Interviewer: The target, from Pseudomonadota, is the dihydrolipoyllysine-residue acetyltransferase component of the pyruvate dehydrogenase complex, represented by this sequence: MSDSQLPWPVEDFSAYGAVEEKSLGKIQQYVGKVMQRNWSMIPHVTHHDEADITVFEQRRKAWNAEHPDQKRTLLPALMKCAVAMLKEFPQYNCSLSADGATLYQKGYYHIGFAVDVPGGLLVPVVRDCDKKSMDEITAEIVALSEKARGKGLAMQEMSGGCFTLSSLGHIGGTAFTPIINAPEVAILGITRTQQRFVPDADGQPVLRQMLPLSLSYDHRVINGADAARCLTFMASWLADFEFA

The starting minibinder has 76 residues: SRLRRMVEREVAGWTAGHILQLAKYLQKELSYLEAALAASGGGEGDAELAAGIADLREVVRILFALSAEQERRERQ

Structure prediction before any mutation:
């Protein structure tokens, strides 16, 4: 079977108005090739859902009021949630070989979190999240984030991830379709929490805090029904989570 | 060299820390490409992959050098 691709359409943009030509930098071109590889080699599908985190946020704030030296935030809890999800749906804790013939199922739980830096995406990795407390994960996120914005990460600190969290919560939006960080098979996008009126059992509007979740997955490994169940599981886990 | 000047212009005005982060980001990708070449066993496209690896390796080396130079300027 031949896999022929159509050529890129060539157009004289100056025929339509003023044009400024700018050369892409060498680094920008290379980062673009990495993104194109991940996008083109992985058949992406993104499933969108929302988690009701009203109770989670109430519990988090109550914990923080009682433990000002041990404050809890959303991201460490999402890492524990991701570990629980990977244990429940081990197909998400896999990678394919380069030729697509072998599936490597991982017996470890290293969760990456995306940090936006000039020129590219940086994904620090918190190792052994299944064996670490909320305090340990929180401290590692802070340390890795400081290194990422400052003097830089060691190679080991951005390698070996199982699953990646990508948060745009501080920026906004209702959803996005994150590009999977090859050779992982899925990535979870998180956007800004939305306040939403939802009917209660009596049909009355109740204000709820809804966390938008966007799961991109490799459809060679994961199907759509599994993605829907995965996000339902994660939403329920957050709703039931109690800070210790 | 011409490559060094291109890279230098591209990161002009960046802090030493930001240049270093970019170097480390690209170094991670370089390690993946080097592993892919080692695993290929001499298949088709190895020459093109090797050329791309060499090019990226030089860009990474330049970025580390520029970061060190910029750090010295920032300390003065």
């Amino acid at each position: 079977m031949s896999d022929s691709q159509l050529p890129w359409p060539v157009e004289d943009f100056s025929a339509y108005g003023a044009v400024e030509e700018k050369s892409l930098g060498k680094i920008q071109q290379y980062v673009g090739k990495v993104m194109q590889r991940n996008w083109s080699m992985i058949p992406h599908v993104t499933h969108h859902d929302e988690a009701d985190i009203t109770v989670f946020e109430q519990r988090r704030k109550a914990w923080n009021a009682e433990h000002p030296d041990q404050k809890r935030t959303l991201l460490p809890a999402l890492m524990k949630c991701a570990v629980a999800m990977l244990k429940e749906f081990p197909q998400y804790n896999c990678s394919l070989s380069a030729d697509g013939a072998t599936l490597y199922q991982k017996g470890y739980y290293h969760i990456g979190f995306a940090v936006d830096v000039p020129g590219g995406l940086l994904v620090p990795v918190v190792r052994d999240c299944d064996k670490k407390s909320m305090d340990e994960i929180t401290a590692e996120i802070v340390a890795l984030s400081e290194k990422a914005r400052g003097k830089g990460l060691a190679m080991q600190e951005m390698s070996g991830g199982c699953f990646t969290l990508s948060s745009l919560g501080h920026i906004g939006g209702t959803a996005f379709t994150p590009i999977i960080n090859a050779p992982e098979v899925a990535i979870l996008g998180i956007t800004r929490t939305q306040q939403r009126f939802v009917p209660d059992a009596d049909g009355q509007p109740v204000l709820r805090q809804m966390l938008p979740l966007s799961l991109s997955y490799d459809h060679r490994v994961i199907n759509g029904a599994d993605a829907a169940r995965c996000l339902t599981f994660m939403a329920s886990w957050l709703a039931d989570f109690e800070f210790a | 060299s011409r490559l060094r000047r291109m890279v230098e212009r591209e990161v002009a005005g960046w802090t030493a820390g930001h240049i270093l982060q970019l170097a480390k980001y690209l170094q991670k990708e370089l390690s993946y490409l080097e592993a892919a070449l080692a695993a290929s066993g001499g298949g088709e496209g190895d020459a093109e992959l090797a050329a791309g690896i060499a090019d990226l390796r030089e860009v990474v080396r330049i970025l580390f050098a520029l970061s060190a130079e910029q750090e010295r300027r920032e300390r003065q």

Where do they meet?

Designer: The binder's first and third helices sit against a target helix carrying Lys26, Ile27 and Tyr30. Its second helix runs past target Pro118 to Leu122 and Ala148 to Met158. All the structures and outcomes here are computed predictions, with no experiment behind them.

Interviewer: What happens with Lys28 to Trp and Glu29 to Met, in the binder's second helix?

Designer: Predicted affinity falls. In the starting design, Lys28 hydrogen-bonds to the backbone of target Met158, and Glu29 forms a salt bridge with target Arg37. The variant cannot be placed reliably, so a cost from losing those polar contacts is only an inference.

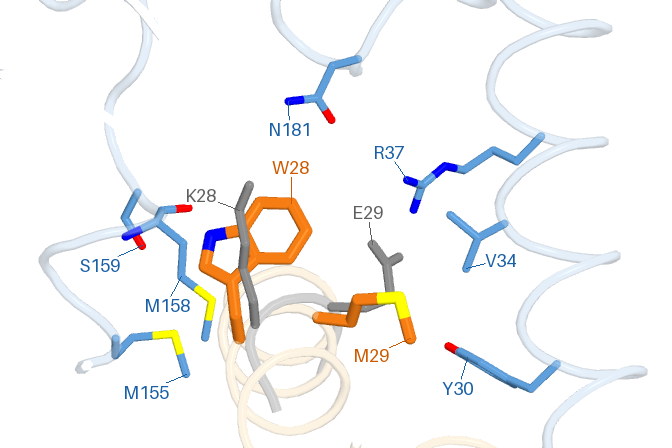
Lys28 to Trp and Glu29 to Met, overlaid on the earlier pose near target Arg37, Met155 and Met158, with old side chains gray, new ones orange and target residues blue. Throughout, dashed lines are the polar contacts of just the one model drawn; only those that persist from model to model count as bonds in the text.

Interviewer: What about Gln27 to Ala in the same helix?

Designer: Predicted affinity is about the same. Gln27 rests against target Met155, while alanine makes no lasting contact. Binder Lys24 now touches Met155, which may compensate. The starting design remains the current lead.

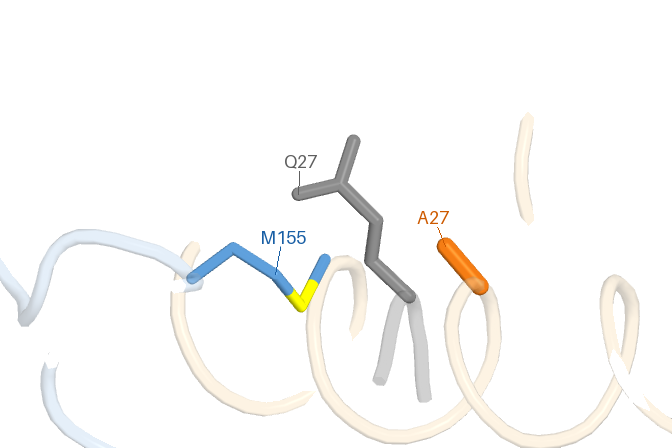
Gln27 to Ala beside target Met155.

Interviewer: And Glu10 to Asp in the first helix, with Asp55 to Leu in the third?

Designer: This pair lowers predicted affinity and leaves the pose uncertain. Glu10 hydrogen-bonds to the backbone of target Lys26, Ile27 and Gln28, which the shorter aspartate may struggle to reach. Leucine also cannot keep Asp55's salt bridge to target Lys26, so either substitution could be responsible.

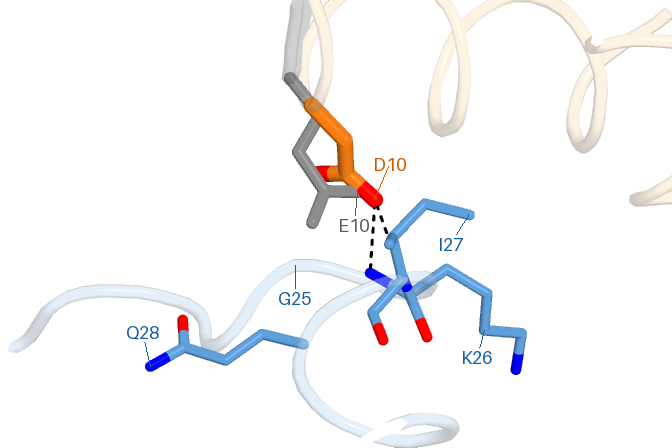
Glu10 to Asp beside target Gly25, Lys26, Ile27 and Gln28.

Interviewer: How does the third helix take Asp46 to Ala with Asp55 to Glu?

Designer: Predicted affinity holds steady, and neither is kept. Position 46 has no persistent target contact either way. Glu55 preserves the salt bridge to target Lys26 and adds a hydrogen bond to target Tyr30, without evident benefit.

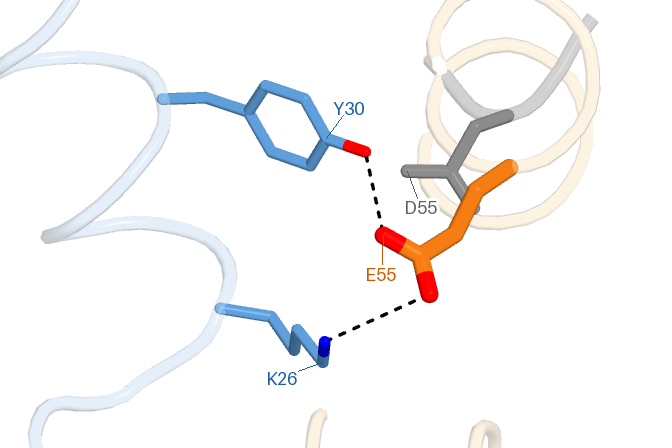
Asp55 to Glu with target Lys26 and Tyr30.

Interviewer: Suppose the binder gets Glu10 to Trp and Leu33 to Met.

Designer: Predicted affinity falls, and no dependable pose emerges. Leu33, in the second helix, only grazes target Tyr30. The likelier cause is that bulky tryptophan cannot reproduce Glu10's hydrogen bonds to the target backbone, though the pair does not isolate that.

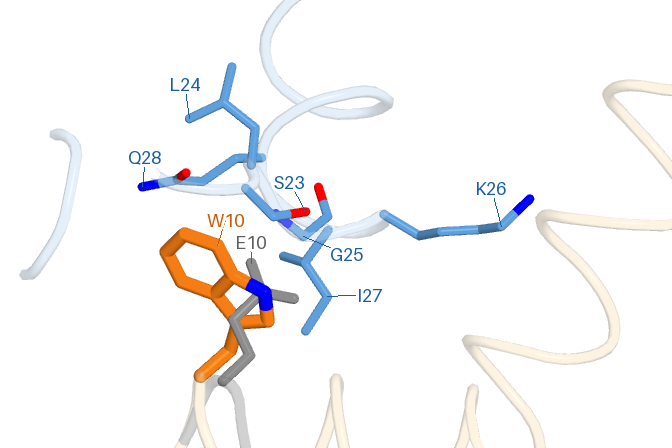
Glu10 to Trp beside the target stretch from Ser23 to Gln28.

Interviewer: What does Lys24 to Asn do in the second helix?

Designer: Predicted affinity rises sharply, and this design becomes the current lead. Both residues hydrogen-bond to the backbone of target Leu153, but the packing shifts from Leu153 to Ala154 and Met155. A neutral side chain may suit this fairly nonpolar loop better than a charged one. Elsewhere, binder Met6, Tyr25 and Lys28 gain contacts with target Lys26, Met158 and Ser159, respectively.

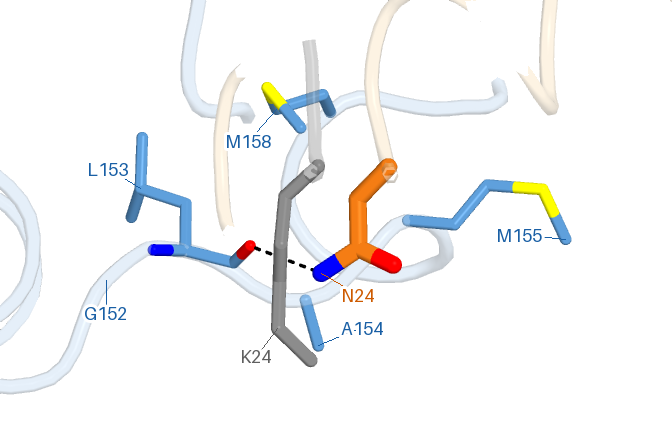
Lys24 to Asn against target Leu153, Ala154 and Met155.

Interviewer: And Trp14 to Phe, in the loop before that helix, with Gln21 to Asn within it?

Designer: Predicted affinity rises, so both join the current lead. Phenylalanine touches target Pro118 and Gly119, as tryptophan does. Asn21 packs less widely than glutamine but keeps the hydrogen bonds to the backbone of target Ala148 and Leu153, while binder His18 gains one to the backbone of target Arg149. The shorter amide may let the helix settle closer, but the credit belongs to the pair.

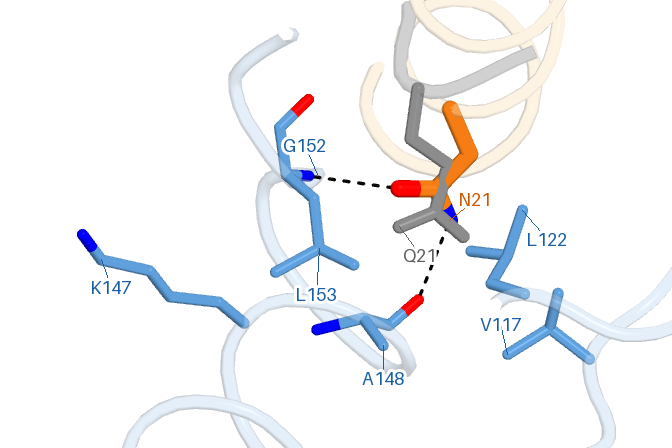
Gln21 to Asn among target Leu122, Ala148 and Leu153.

Interviewer: What about Leu22 to Trp in the second helix and Gly52 to Ile in the third?

Designer: Together they raise predicted affinity and are carried forward. Leu22 touches target Ile27 and Gly119. Tryptophan also reaches Val31, Val117, Gly120 and Leu122, and hydrogen-bonds to the backbone of Pro118, so its broad ring and NH plausibly suit this hydrophobic patch. Ile52 may contribute too, making a backbone hydrogen bond with target Tyr30, which glycine only brushes.

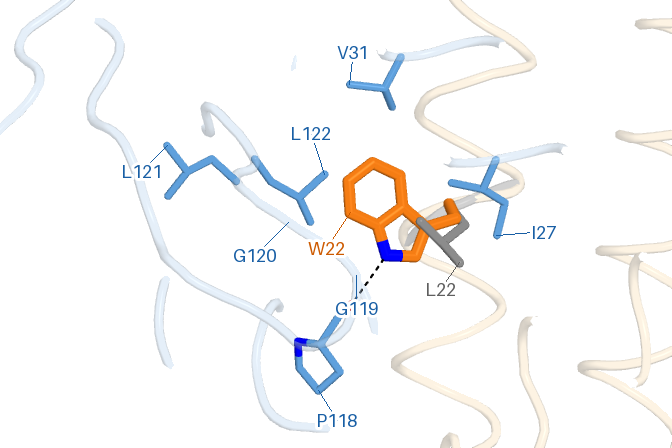
Leu22 to Trp among target Ile27, Val31, Pro118 and Leu122.

Interviewer: How does the binder fare with Glu29 to Gln?

Designer: There is little change in predicted affinity, and the current lead stays. Glutamine keeps the contact with target Val34 but loses the salt bridge to Arg37, which suggests that this charge pairing is dispensable.

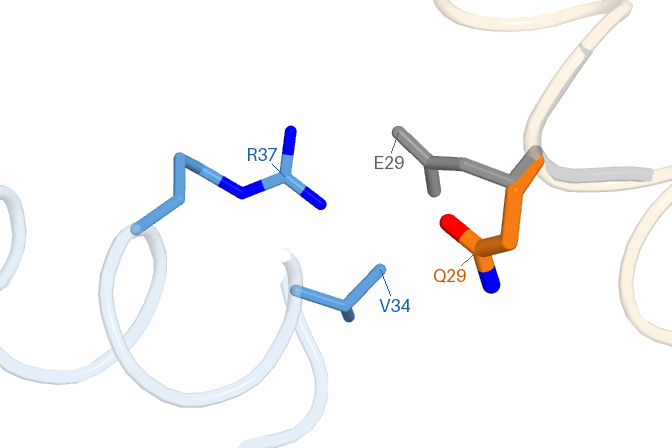
Glu29 to Gln near target Val34 and Arg37.

Interviewer: And with Asn24 to Met?

Designer: Predicted affinity stays level, so Asn24 is retained. Methionine lies against target Ala154 and Met155 without the hydrogen bond to Leu153. The earlier gain may therefore reflect that packing, or the removal of lysine's charge, more than anything unique to asparagine.

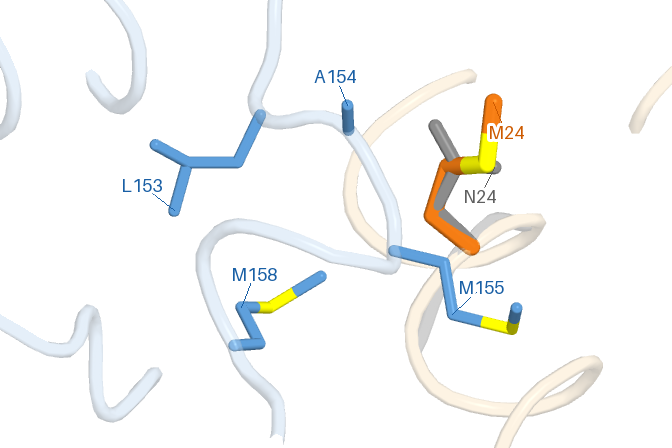
Asn24 to Met beside target Leu153, Ala154 and Met155.

Interviewer: What if the binder takes Phe14 to Trp along with His18 to Phe?

Designer: Predicted affinity hardly moves, and neither is adopted. Trp14 adds contacts with target Ile27 and Gly119. Phe18 stays on target Pro118 and trades histidine's hydrogen bond to Arg149 for packing. Either aromatic residue seems acceptable at position 14, unless the two substitutions offset each other.

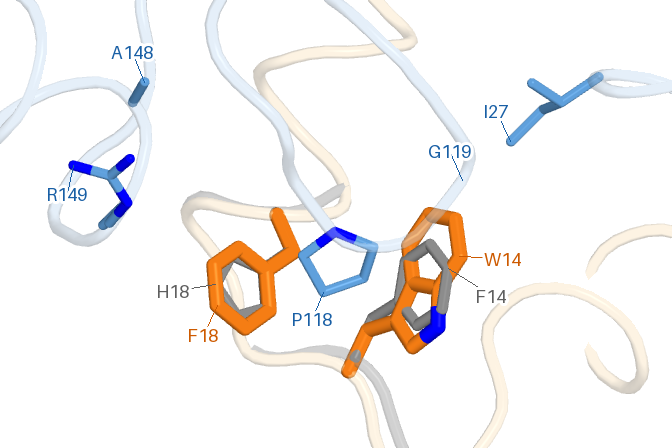
His18 to Phe and Phe14 to Trp near target Ile27, Pro118, Gly119 and Arg149.

Interviewer: How about Gly17 to Ile and Lys28 to Glu, both in the second helix?

Designer: Predicted affinity falls steeply. Gly17 scarcely meets the target loop, whereas isoleucine presses on its Gly150 and Lys151, and binder His18 loses its bond to target Arg149. Glu28 hydrogen-bonds to target Ser159 in place of lysine's bond to the Met158 backbone. Crowding at 17, charge reversal at 28, or both could explain the drop.

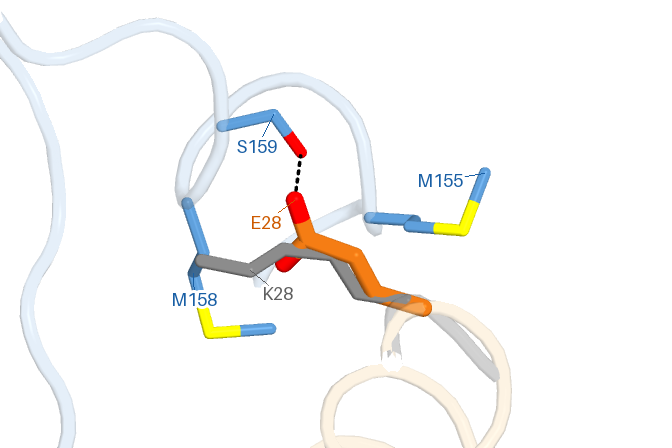
Lys28 to Glu with target Met155, Met158 and Ser159.

Interviewer: What comes of Asn24 to Ser with Asp55 to Glu?

Designer: Predicted affinity roughly matches the current lead, which stays. Serine preserves asparagine's hydrogen bond and packing, consistent with a neutral residue sufficing there. Glu55 adds packing against target Lys26 and Tyr30, while binder Ile52 and Leu56 lose their backbone hydrogen bonds to that tyrosine.

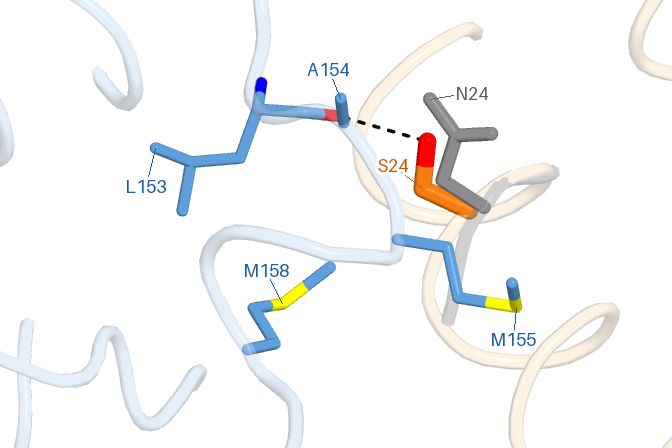
Asn24 to Ser beside target Leu153, Ala154 and Met155.

Interviewer: And Asp55 to Glu paired with Tyr25 to Phe in the second helix?

Designer: That leaves predicted affinity essentially unchanged, and neither is kept. Phe25 loses tyrosine's contact with target Val31 but still meets Leu122, and Glu55 maintains the salt bridge to target Lys26. Binder Tyr25's hydroxyl appears unnecessary here.

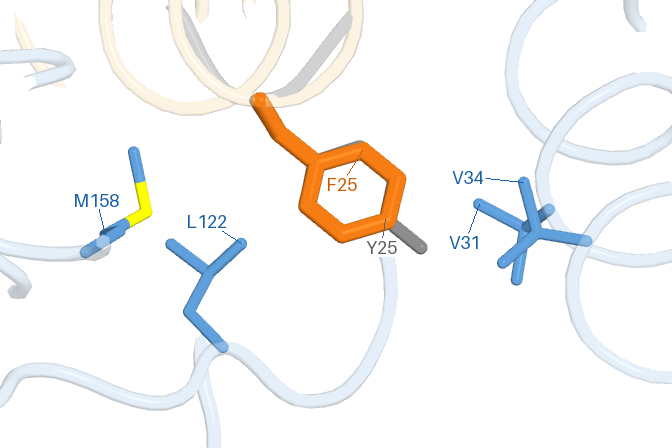
Tyr25 to Phe among target Val31, Val34, Leu122 and Met158.

Interviewer: What about a design with Trp22 to Phe and Asn24 to Val?

Designer: Its predicted affinity falls. Phe22 reaches only target Ile27 and Gly119, giving up tryptophan's wider packing and its bond to Pro118. Val24 still lies against the target loop but cannot bond to Leu153. Since methionine tolerates that same loss, the smaller ring at 22 is the likelier cause, although valine's branching may also suit the helix poorly.

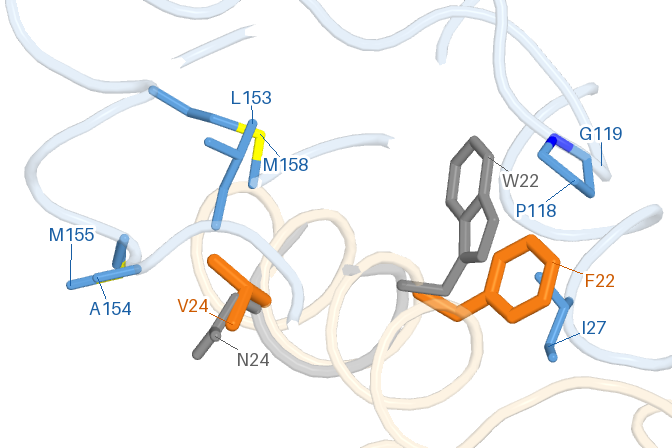
Trp22 to Phe and Asn24 to Val near target Ile27, Pro118, Gly119, Leu153 and Met155.

Interviewer: What does Leu20 to Tyr do in the second helix?

Designer: Predicted affinity is much as before, so leucine stays. Leu20 only skims target Lys151 and Leu153, while tyrosine settles against Gly152 and Leu153. Binder Asn24 gains a hydrogen bond to the target backbone and His18 loses one, so the changes may cancel.

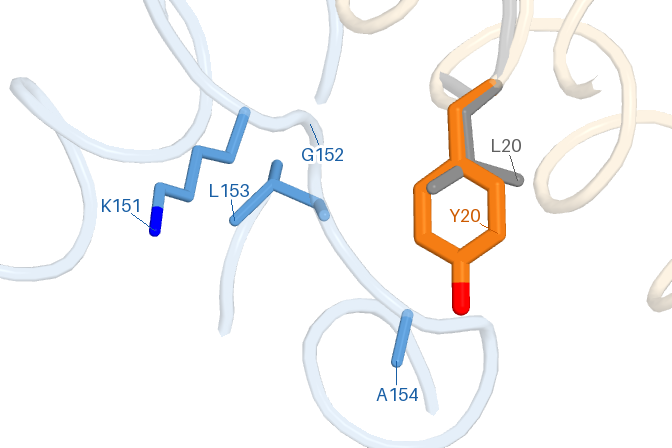
Leu20 to Tyr beside target Lys151, Gly152 and Leu153.

Interviewer: And His18 to Glu with Glu29 to Gln?

Designer: Predicted affinity shows no clear shift, and neither is carried forward. The hydrogen bond to target Arg149 and the salt bridge to target Arg37 disappear, while packing against target Pro118 and Val34 remains. Neither polar contact seems essential.

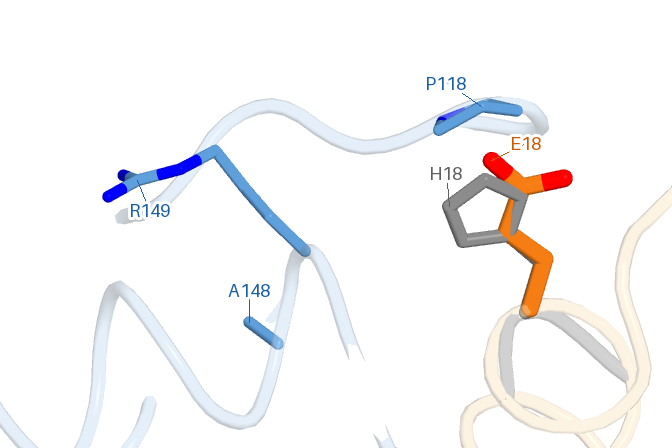
His18 to Glu near target Pro118, Ala148 and Arg149.

Interviewer: Which design ranks best overall?

Designer: The one combining Trp14 to Phe, Gln21 to Asn, Leu22 to Trp, Lys24 to Asn and Gly52 to Ile. Its predicted affinity is far above the starting design's, and its interface is modelled with confidence.

Its sequence is: SRLRRMVEREVAGFTAGHILNWANYLQKELSYLEAALAASGGGEGDAELAAIIADLREVVRILFALSAEQERRERQ

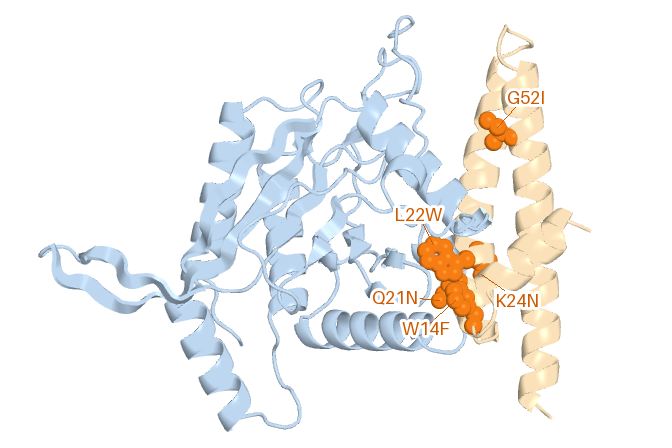
The whole final complex, with the target pale blue, the binder pale orange and side chains that differ from the start as orange spheres.

Interviewer: So what does this target want from a binder?

Designer: The predictions favor a second helix that combines hydrophobic packing with hydrogen bonds to the target backbone. The clearest preference is at binder position 24, for a neutral residue against target Ala154 and Met155: asparagine, with methionine or serine comparable. Paired substitutions support tryptophan at 22, spanning target Ile27, Val31 and Leu122, and a short amide at 21, bonding to target Ala148 and Leu153.

On the flanking helices, they favor keeping Glu10 against the target backbone and either acidic residue at 55 beside target Lys26. Binder positions 14, 18, 20, 25, 27 and 29 allow some variation, and extra contacts alone do not ensure higher predicted affinity.

They argue against lysine at 24. Less certainly, because these substitutions come in pairs, they also disfavor replacing Glu10, shrinking Trp22, adding bulk at Gly17, or exchanging Lys28 for an acidic or bulky aromatic residue.